# Side-chain replacements in a minibinder against a bacterial HD domain-containing protein

The target is a bacterial HD domain-containing protein.

Target sequence: MNEKHAKLIAAMVRYDKGDAKRIQHFLKVHDLAATIGKLEKLNKDTQFILETAAIVHDIGIHVSEQKYGSSSGKYQEIEGPTEAQKLMEELGGYTEEQIGRVKYLIGHHHTYKNIEGMDYQILVEADFLVNIYEDEIKKDAVEHVKSNIFKTESGKQLLTDMYIEELF

Starting binder: NDPDDAGLSPEEKKQKKREFDHFILFFRAAHDKRLKGRVQEELKILKPGSKKYKRYMRMLKEALAAEARHKARFAALAQ

Co-folded model of the target and the binder:
């Protein structure tokens, strides 16, 4: 694991202190995003941005709940990018380009049309892989998520193995 | 070697978009239903009148409003 990502994860655990479900959610999304990115052979810079975005992608949830009583996507898209920038600047070691792209990904990660870039696509796929389990999405709906949302071969294979195919 | 890009008719593109919008709505509705359930369970153990209880009551109100909006959008997509 990249040392900057280890520090970012620790900072996010502290940021989400007391919300174990949220903490476990972003750990799972990060692990799956990193896995898909490596299997898809992303270049180093794209992989770094993807993993960074995955760790912080839900950073806007708590501030949205506090400000608006809701964590709906529109509130997260407003608050998340600002919170991510603050945290990344506090930790240091991120370029302006990295911060800018991470903010873009966070502000759009609930938008499934016009997905541009493999970092954006893989983040969406990883988030679905976790949310399908957490939201108890049934297999027939998972088939449609596969055909309508997933584009990477690695993401499709993970989705199939996790939710569609049975070992026994 | 050029894959057949059969080109969808305007009606086929419209139907594909409706199917996509339906699945996105279904996924978002399922997520919000789980959130509502978690908020309701937490309210059972929070001290009435506490700051956290009041925040969760607002979250419940918003979750119910989201549920109503999802139902209306499902009805609109069924046409």
């Amino acid at each position: 694991m990249n040392e900057k990502h280890a520090k970012l994860i620790a900072a996010m655990v502290r940021y989400d202190k007391g919300d174990a479900k949220r903490i476990q959610h972003f750990l799972k999304v990060h692990d799956l995003a990193a896995t898909i990115g490596k299997l898809e052979k992303l270049n180093k810079d794209t992989q770094f941005i993807l993993e960074t975005a995955a760790i912080v992608h839900d950073i806007g949830i708590h501030v949205s709940e506090q400000k608006y009583g809701s964590s709906s996507g529109k509130y997260q898209e407003i608050e998340g990018p600002t919170e991510a920038q603050k945290l990344m600047e506090e930790l240091g070691g991120y370029t302006e380009e990295q911060i800018g792209r991470v903010k873009y990904l966070i502000g759009h990660h609930h938008t499934y049309k016009n997905i541009e870039g493999m970092d954006y696509q893989i983040l969406v796929e990883a988030d679905f892989l976790v949310n399908i389990y957490e939201d108890e999405i049934k297999k027939d709906a998972v088939e449609h998520v596969k055909s309508n949302i997933f584009k990477t071969e690695s993401g499709k294979q993970l989705l199939t193995d996790m939710y569609i195919e049975e070992l026994f | 070697n050029d894959p057949d890009d059969a080109g969808l008719s305007p009606e086929e593109k419209k139907q594909k978009k409706r199917e996509f919008d339906h699945f996105i709505l279904f996924f978002r509705a399922a997520h919000d239903k789980r959130l509502k359930g978690r908020v309701q369970e937490e309210l059972k153990i929070l001290k009435p009148g506490s700051k956290k209880y009041k925040r969760y009551m607002r979250m419940l109100k918003e979750a119910l409003a989201a549920e109503a909006r999802h139902k209306a959008r499902f009805a609109a997509l069924a046409q």

All structures and binding outcomes here are computational estimates, and none has been measured.

## Round 1: p.Phe20Trp

The binder is altered by p.Phe20Trp, and its predicted grip tightens. In the binder's first helix, both rings rest against target Tyr112, Lys113, Asn148 and Ile149, so the larger indole probably covers the same patch more fully. Elsewhere, binder Arg34 gains a hydrogen bond to the backbone of target Glu134. This variant becomes the template, the best design so far.

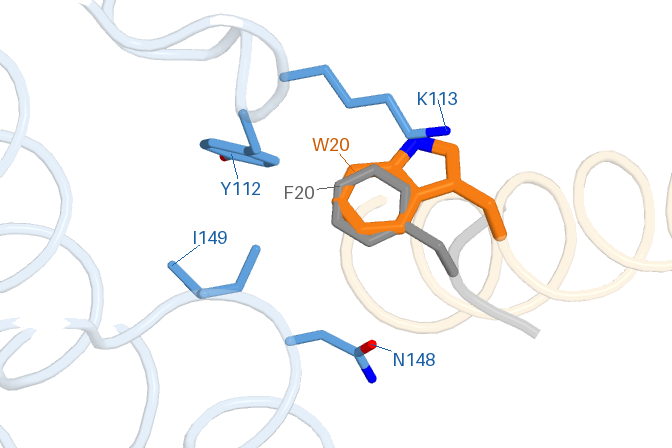
Binder p.Phe20Trp, with the old side chain gray, the new one orange, and target Tyr112, Lys113, Asn148 and Ile149 blue. Here and below, any dashes link polar atoms that lie close in one sampled model; the text counts only contacts that most of the models share.

## Round 2: p.Phe23Leu

Set against the template, p.Phe23Leu is predicted to bind about equally well. This first-helix leucine keeps phenylalanine's contacts with target His144, Val145 and Asn148 but loses Ile149. An aromatic ring appears dispensable here, and the template stays unchanged.

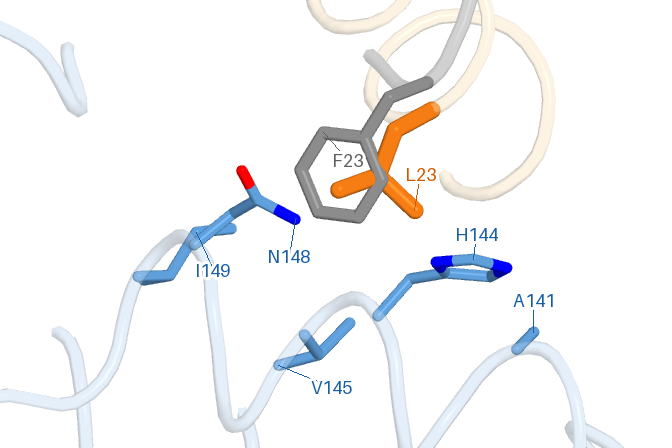
Binder p.Phe23Leu beside target His144, Val145, Asn148 and Ile149.

## Round 3: p.Phe23Met and p.Arg38Glu

For p.Phe23Met with p.Arg38Glu, the computed verdict is favorable. Flexible methionine retains the packing against target His144, Val145, Asn148 and Ile149. Farther along the first helix, glutamate replaces an arginine lying near positively charged target Lys21 and Arg22, and forms a salt bridge with Lys21. Better charge matching is a plausible explanation, although neither replacement is tested alone. Both enter the template.

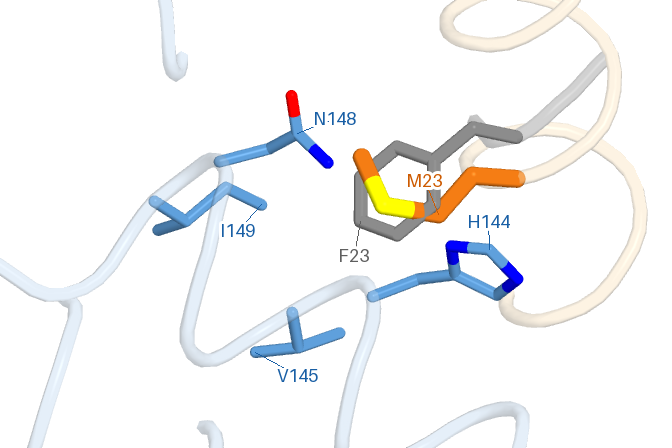
Binder p.Phe23Met with target His144, Val145, Asn148 and Ile149.

## Round 4: p.Phe27Pro and p.Arg58Lys

In brief, the prediction for p.Phe27Pro with p.Arg58Lys is far worse. In the template, binder Phe27 nestles among target Phe128, Ile137, Ala141 and Val145. The binder's second-helix Arg58 hydrogen-bonds to the target backbone at Lys67 and lies against Tyr68 and Gly69. The variant cannot be placed reliably and is dropped. Proline may both remove packing and disrupt the first helix, but lysine could share the blame.

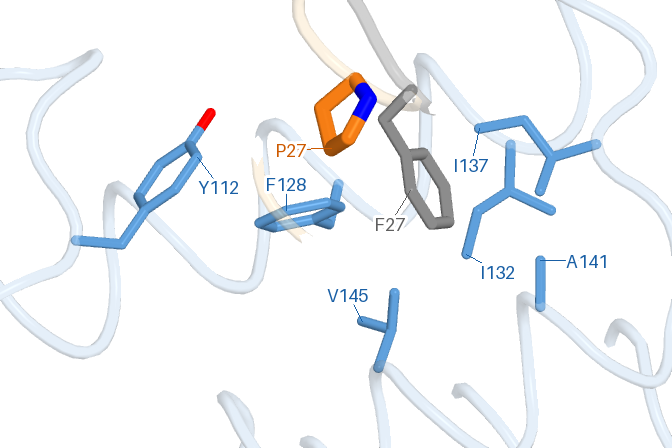
Binder p.Phe27Pro with target Phe128, Ile137, Ala141 and Val145.

## Round 5: p.Trp20Leu

In the p.Trp20Leu variant, the modelled interaction weakens. Leucine loses target Tyr112 and only grazes Lys113, Asn148 and Ile149, apparently being too small to span the patch. A salt bridge gained between binder Asp21 and target Lys113 does not compensate, so tryptophan stays.

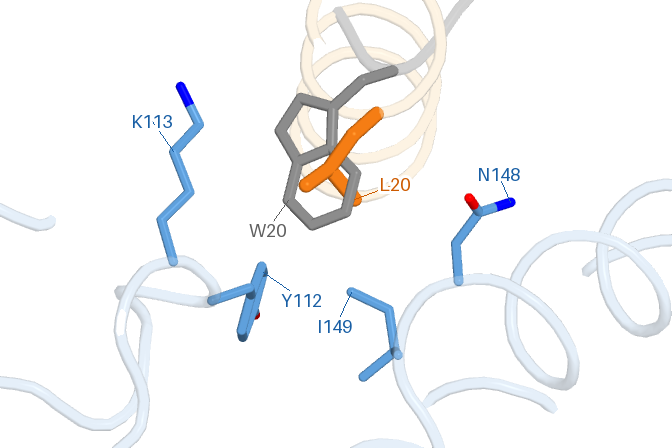
Binder p.Trp20Leu near target Tyr112, Lys113, Asn148 and Ile149.

## Round 6: p.Leu35Pro

With p.Leu35Pro, the binder's predicted grip loosens greatly. Leucine only brushes target Ser71 and proline has no lasting partner, yet the binder shifts position. Its His31 trades a hydrogen bond with target Asp135 for one with Asn131, while its Met23 and Phe27 lose target Asn148 and Ala141, respectively. Proline lacks a backbone amide hydrogen and probably distorts the first helix. The template keeps leucine.

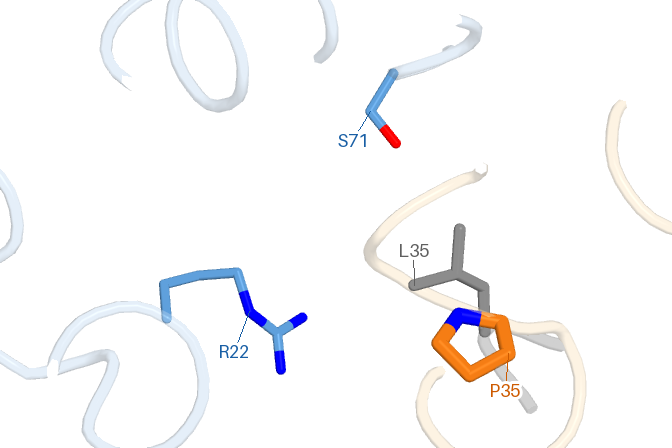
Binder p.Leu35Pro with target Arg22 and Ser71.

## Round 7: p.Arg34Tyr

Compared with the template, p.Arg34Tyr is expected to bind far more weakly. From the first helix, arginine hydrogen-bonds to the target backbone at Glu134, leans on Asp135 and forms a salt bridge with Glu136. Tyrosine brings no positive charge to this acidic stretch, which may explain why no dependable complex emerges. Arginine is retained.

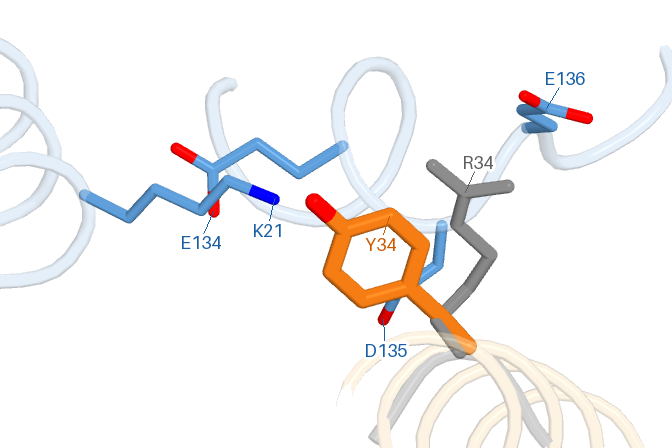
Binder p.Arg34Tyr beside target Lys21, Glu134, Asp135 and Glu136.

## Round 8: p.Arg55Leu

For p.Arg55Leu, the predicted binding verdict is favorable. In the template, this second-helix arginine has no persistent target contact, whereas leucine settles against target Gln66. A compact, helix-friendly side chain may suit the nonpolar part of that glutamine. Binder Asp2, in a loop, also gains a salt bridge with target Lys113. Leucine joins the template.

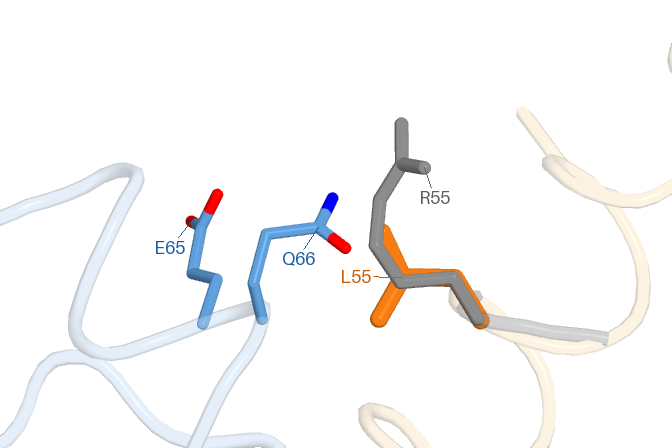
Binder p.Arg55Leu with target Glu65 and Gln66.

## Round 9: p.Arg28Glu and p.Arg69Glu

In a word, the computed effect of p.Arg28Glu with p.Arg69Glu is neutral. Glutamate at binder position 28 gives up arginine's hydrogen bond to the backbone of target His110, while second-helix position 69 has no regular target partner before or after. That bond seems expendable, unless the replacements offset each other. Neither is kept.

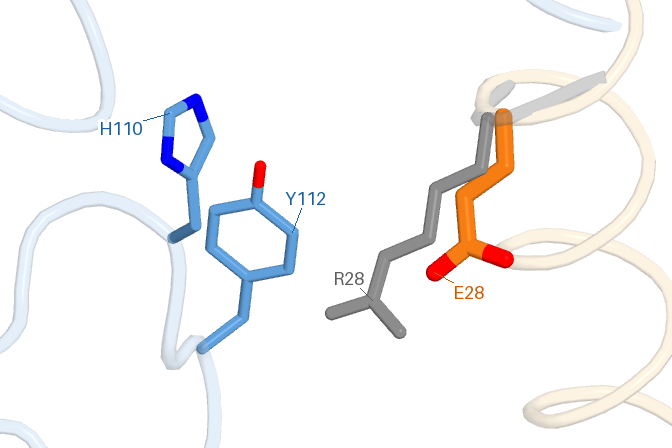
Binder p.Arg28Glu near target His110 and Tyr112.

## Round 10: p.Arg34Trp

In the p.Arg34Trp variant, the predicted interaction is greatly weakened. Tryptophan merely skims target Lys21, Glu134 and Asp135, losing arginine's hydrogen bond to Glu134 and salt bridge with Glu136. Bulk seems a poor substitute for these polar links, and the template stands.

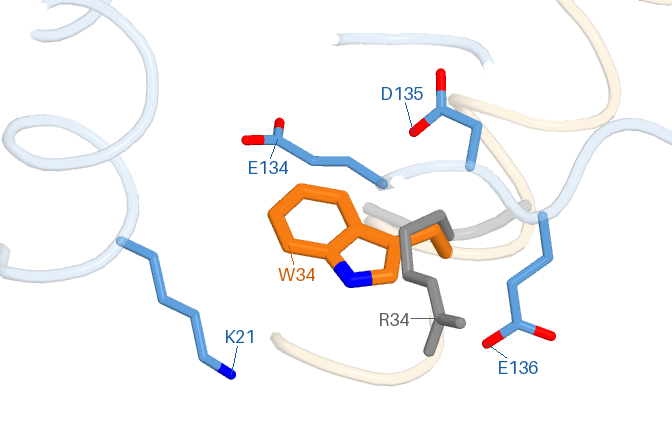
Binder p.Arg34Trp with target Lys21, Glu134, Asp135 and Glu136.

## Round 11: p.Trp20Ala

The binder receives p.Trp20Ala, and its modelled grip loosens. Of tryptophan's packing against target Tyr112, Lys113, Asn148 and Ile149, only a faint touch on Asn148 remains. Binder Asp2 also loses its salt bridge. As with leucine, reduced coverage is the likely cause, and tryptophan stays.

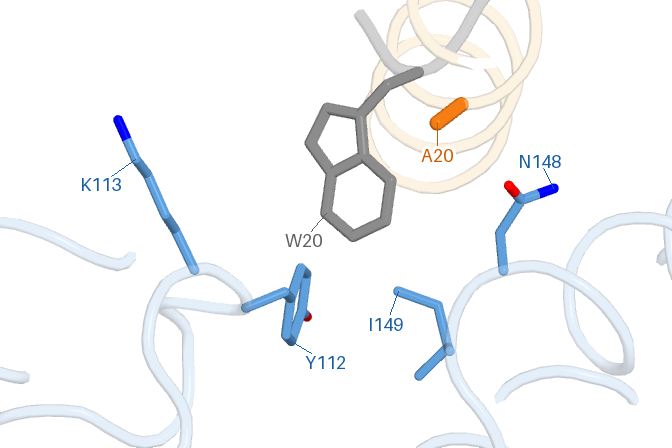
Binder p.Trp20Ala beside target Tyr112, Lys113, Asn148 and Ile149.

## Round 12: p.Phe27Tyr

The p.Phe27Tyr variant is predicted to bind about as well as the template. Tyrosine preserves the ring's contacts with target Phe128, Ile137, Ala141 and Val145, adding a hydrogen bond to the Ala141 backbone. That bond may only repay the cost of stripping water from the hydroxyl. Phenylalanine remains.

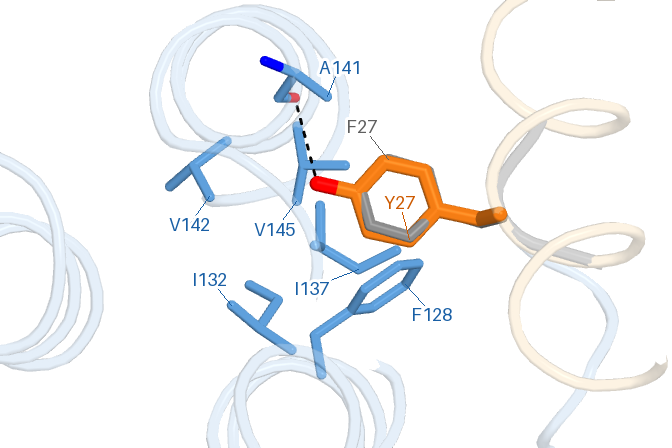
Binder p.Phe27Tyr among target Phe128, Ile137, Ala141 and Val145.

## Round 13: p.Glu62Asn

For p.Glu62Asn, the computed verdict is neutral. The second-helix glutamate rests against target Gly69, whereas asparagine hydrogen-bonds to the target backbone at Tyr68 and Gly69. Meanwhile, binder Leu55 parts from target Gln66, so gains and losses may cancel. The template is unchanged.

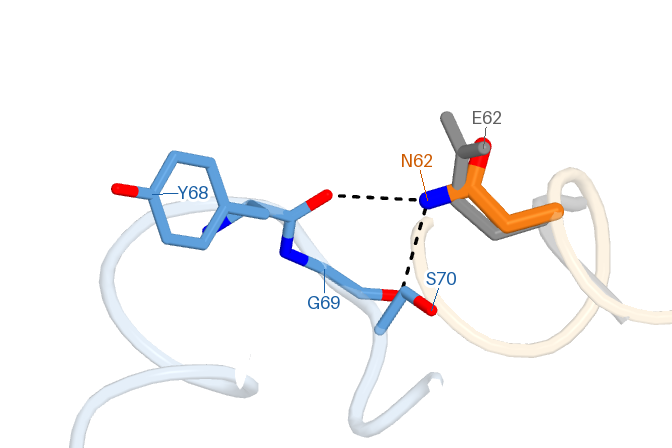
Binder p.Glu62Asn with target Tyr68, Gly69 and Ser70.

## Round 14: p.Trp20Leu and p.Met23Tyr

Summed up in a word, predicted binding with p.Trp20Leu and p.Met23Tyr is worse. Leucine keeps target Asn148 and Ile149 but loses Tyr112 and Lys113. Tyrosine meets target Ala141 and hydrogen-bonds to His144, giving up methionine's contacts with Val145, Asn148 and Ile149. Leucine alone is unfavorable in round 5, so tyrosine need not be at fault. Neither is adopted.

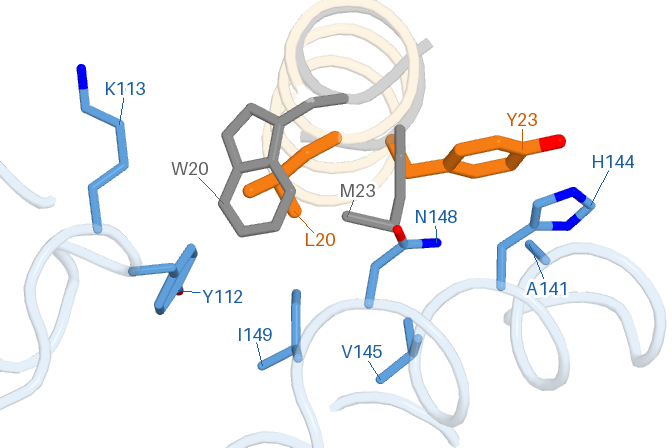
Binder p.Trp20Leu and p.Met23Tyr with target Tyr112, Lys113, Ala141, His144, Asn148 and Ile149.

## Round 15: p.Arg34Pro

In the p.Arg34Pro variant, the computed interaction weakens sharply, and the binder's placement is uncertain. Proline cannot reproduce arginine's links to target Glu134 and Glu136, and it may also bend the helix. The variant is set aside.

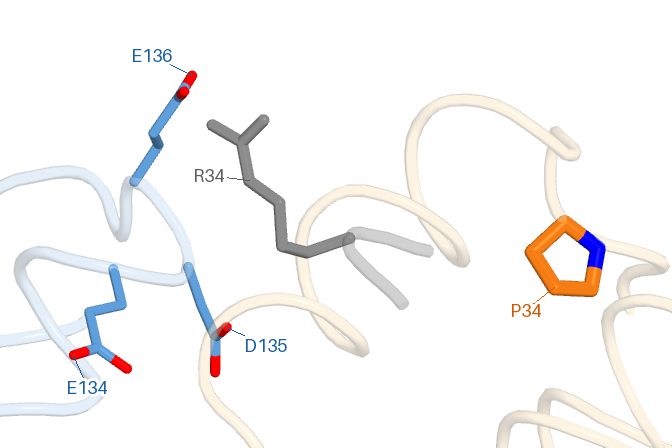
Binder p.Arg34Pro, laid onto the template's pose, with target Glu134, Asp135 and Glu136.

## Round 16: p.Phe27Met and p.His31Leu

Together, p.Phe27Met and p.His31Leu greatly loosen the predicted grip. Methionine keeps target Phe128 and Val145 but misses Ile137 and Ala141. One helical turn along, leucine still touches target Asp135 but cannot make histidine's hydrogen bond. Binder Arg28 also loses its bond to target His110. Either replacement or both could be responsible, and neither is kept.

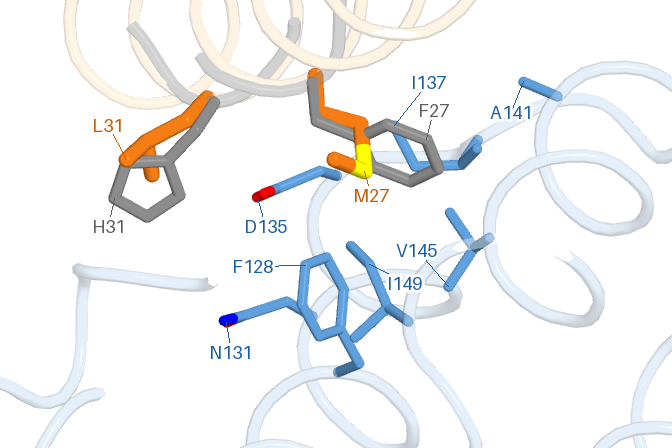
Binder p.Phe27Met and p.His31Leu with target Phe128, Asp135, Ile137, Ala141 and Val145.

## Round 17: p.Arg34Leu

Against the template, p.Arg34Leu is predicted to be a much weaker binder, with no trustworthy bound arrangement. Leucine suits helices, so the loss of arginine's polar links to target Glu134 and Glu136 is the likeliest explanation shared by every replacement here. Arginine stays.

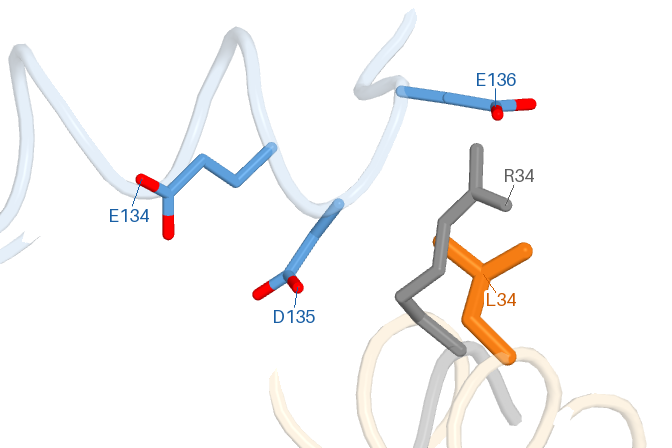
Binder p.Arg34Leu near target Glu134, Asp135 and Glu136.

## What the target wants from a binder

The best design combines p.Phe20Trp, p.Phe23Met, p.Arg38Glu and p.Arg55Leu. It is predicted to bind far better than the starting binder, through a confidently modelled interface.

Final sequence: NDPDDAGLSPEEKKQKKREWDHMILFFRAAHDKRLKGEVQEELKILKPGSKKYKLYMRMLKEALAAEARHKARFAALAQ

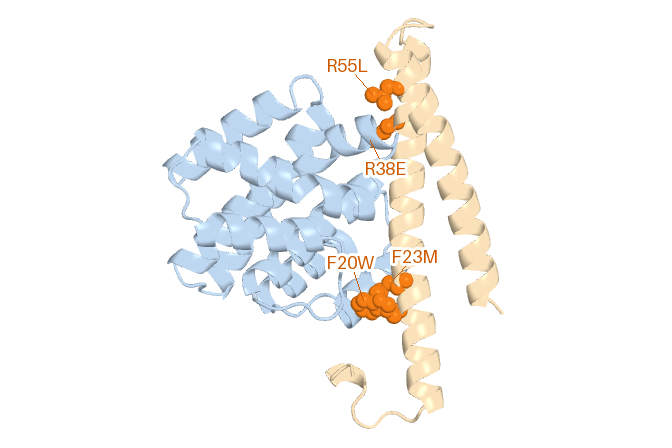
The final complex, with the target pale blue, the binder pale orange, and side chains that differ from the start as orange spheres.

The predictions favor an interface carried mainly by the binder's first helix. Position 20 prefers a broad tryptophan across target Tyr112, Lys113, Asn148 and Ile149. Position 23 accommodates nonpolar side chains, with methionine in the best design, and position 27 accepts phenylalanine or tyrosine against the target's hydrophobic patch around Phe128 and Ile137.

Farther along, the predictions favor polar matching: above all binder Arg34 at target Glu134 and Glu136 and, on evidence from paired replacements, binder His31 at target Asp135 and binder Glu38 at target Lys21. On the second helix, they prefer Leu55 beside target Gln66.

They disfavor shrinking binder position 20, putting uncharged residues at 34, exchanging Phe27 and His31 together for aliphatic side chains, and introducing proline into the first helix, even where it hardly meets the target. Extra hydrogen bonds do not by themselves ensure better predicted binding.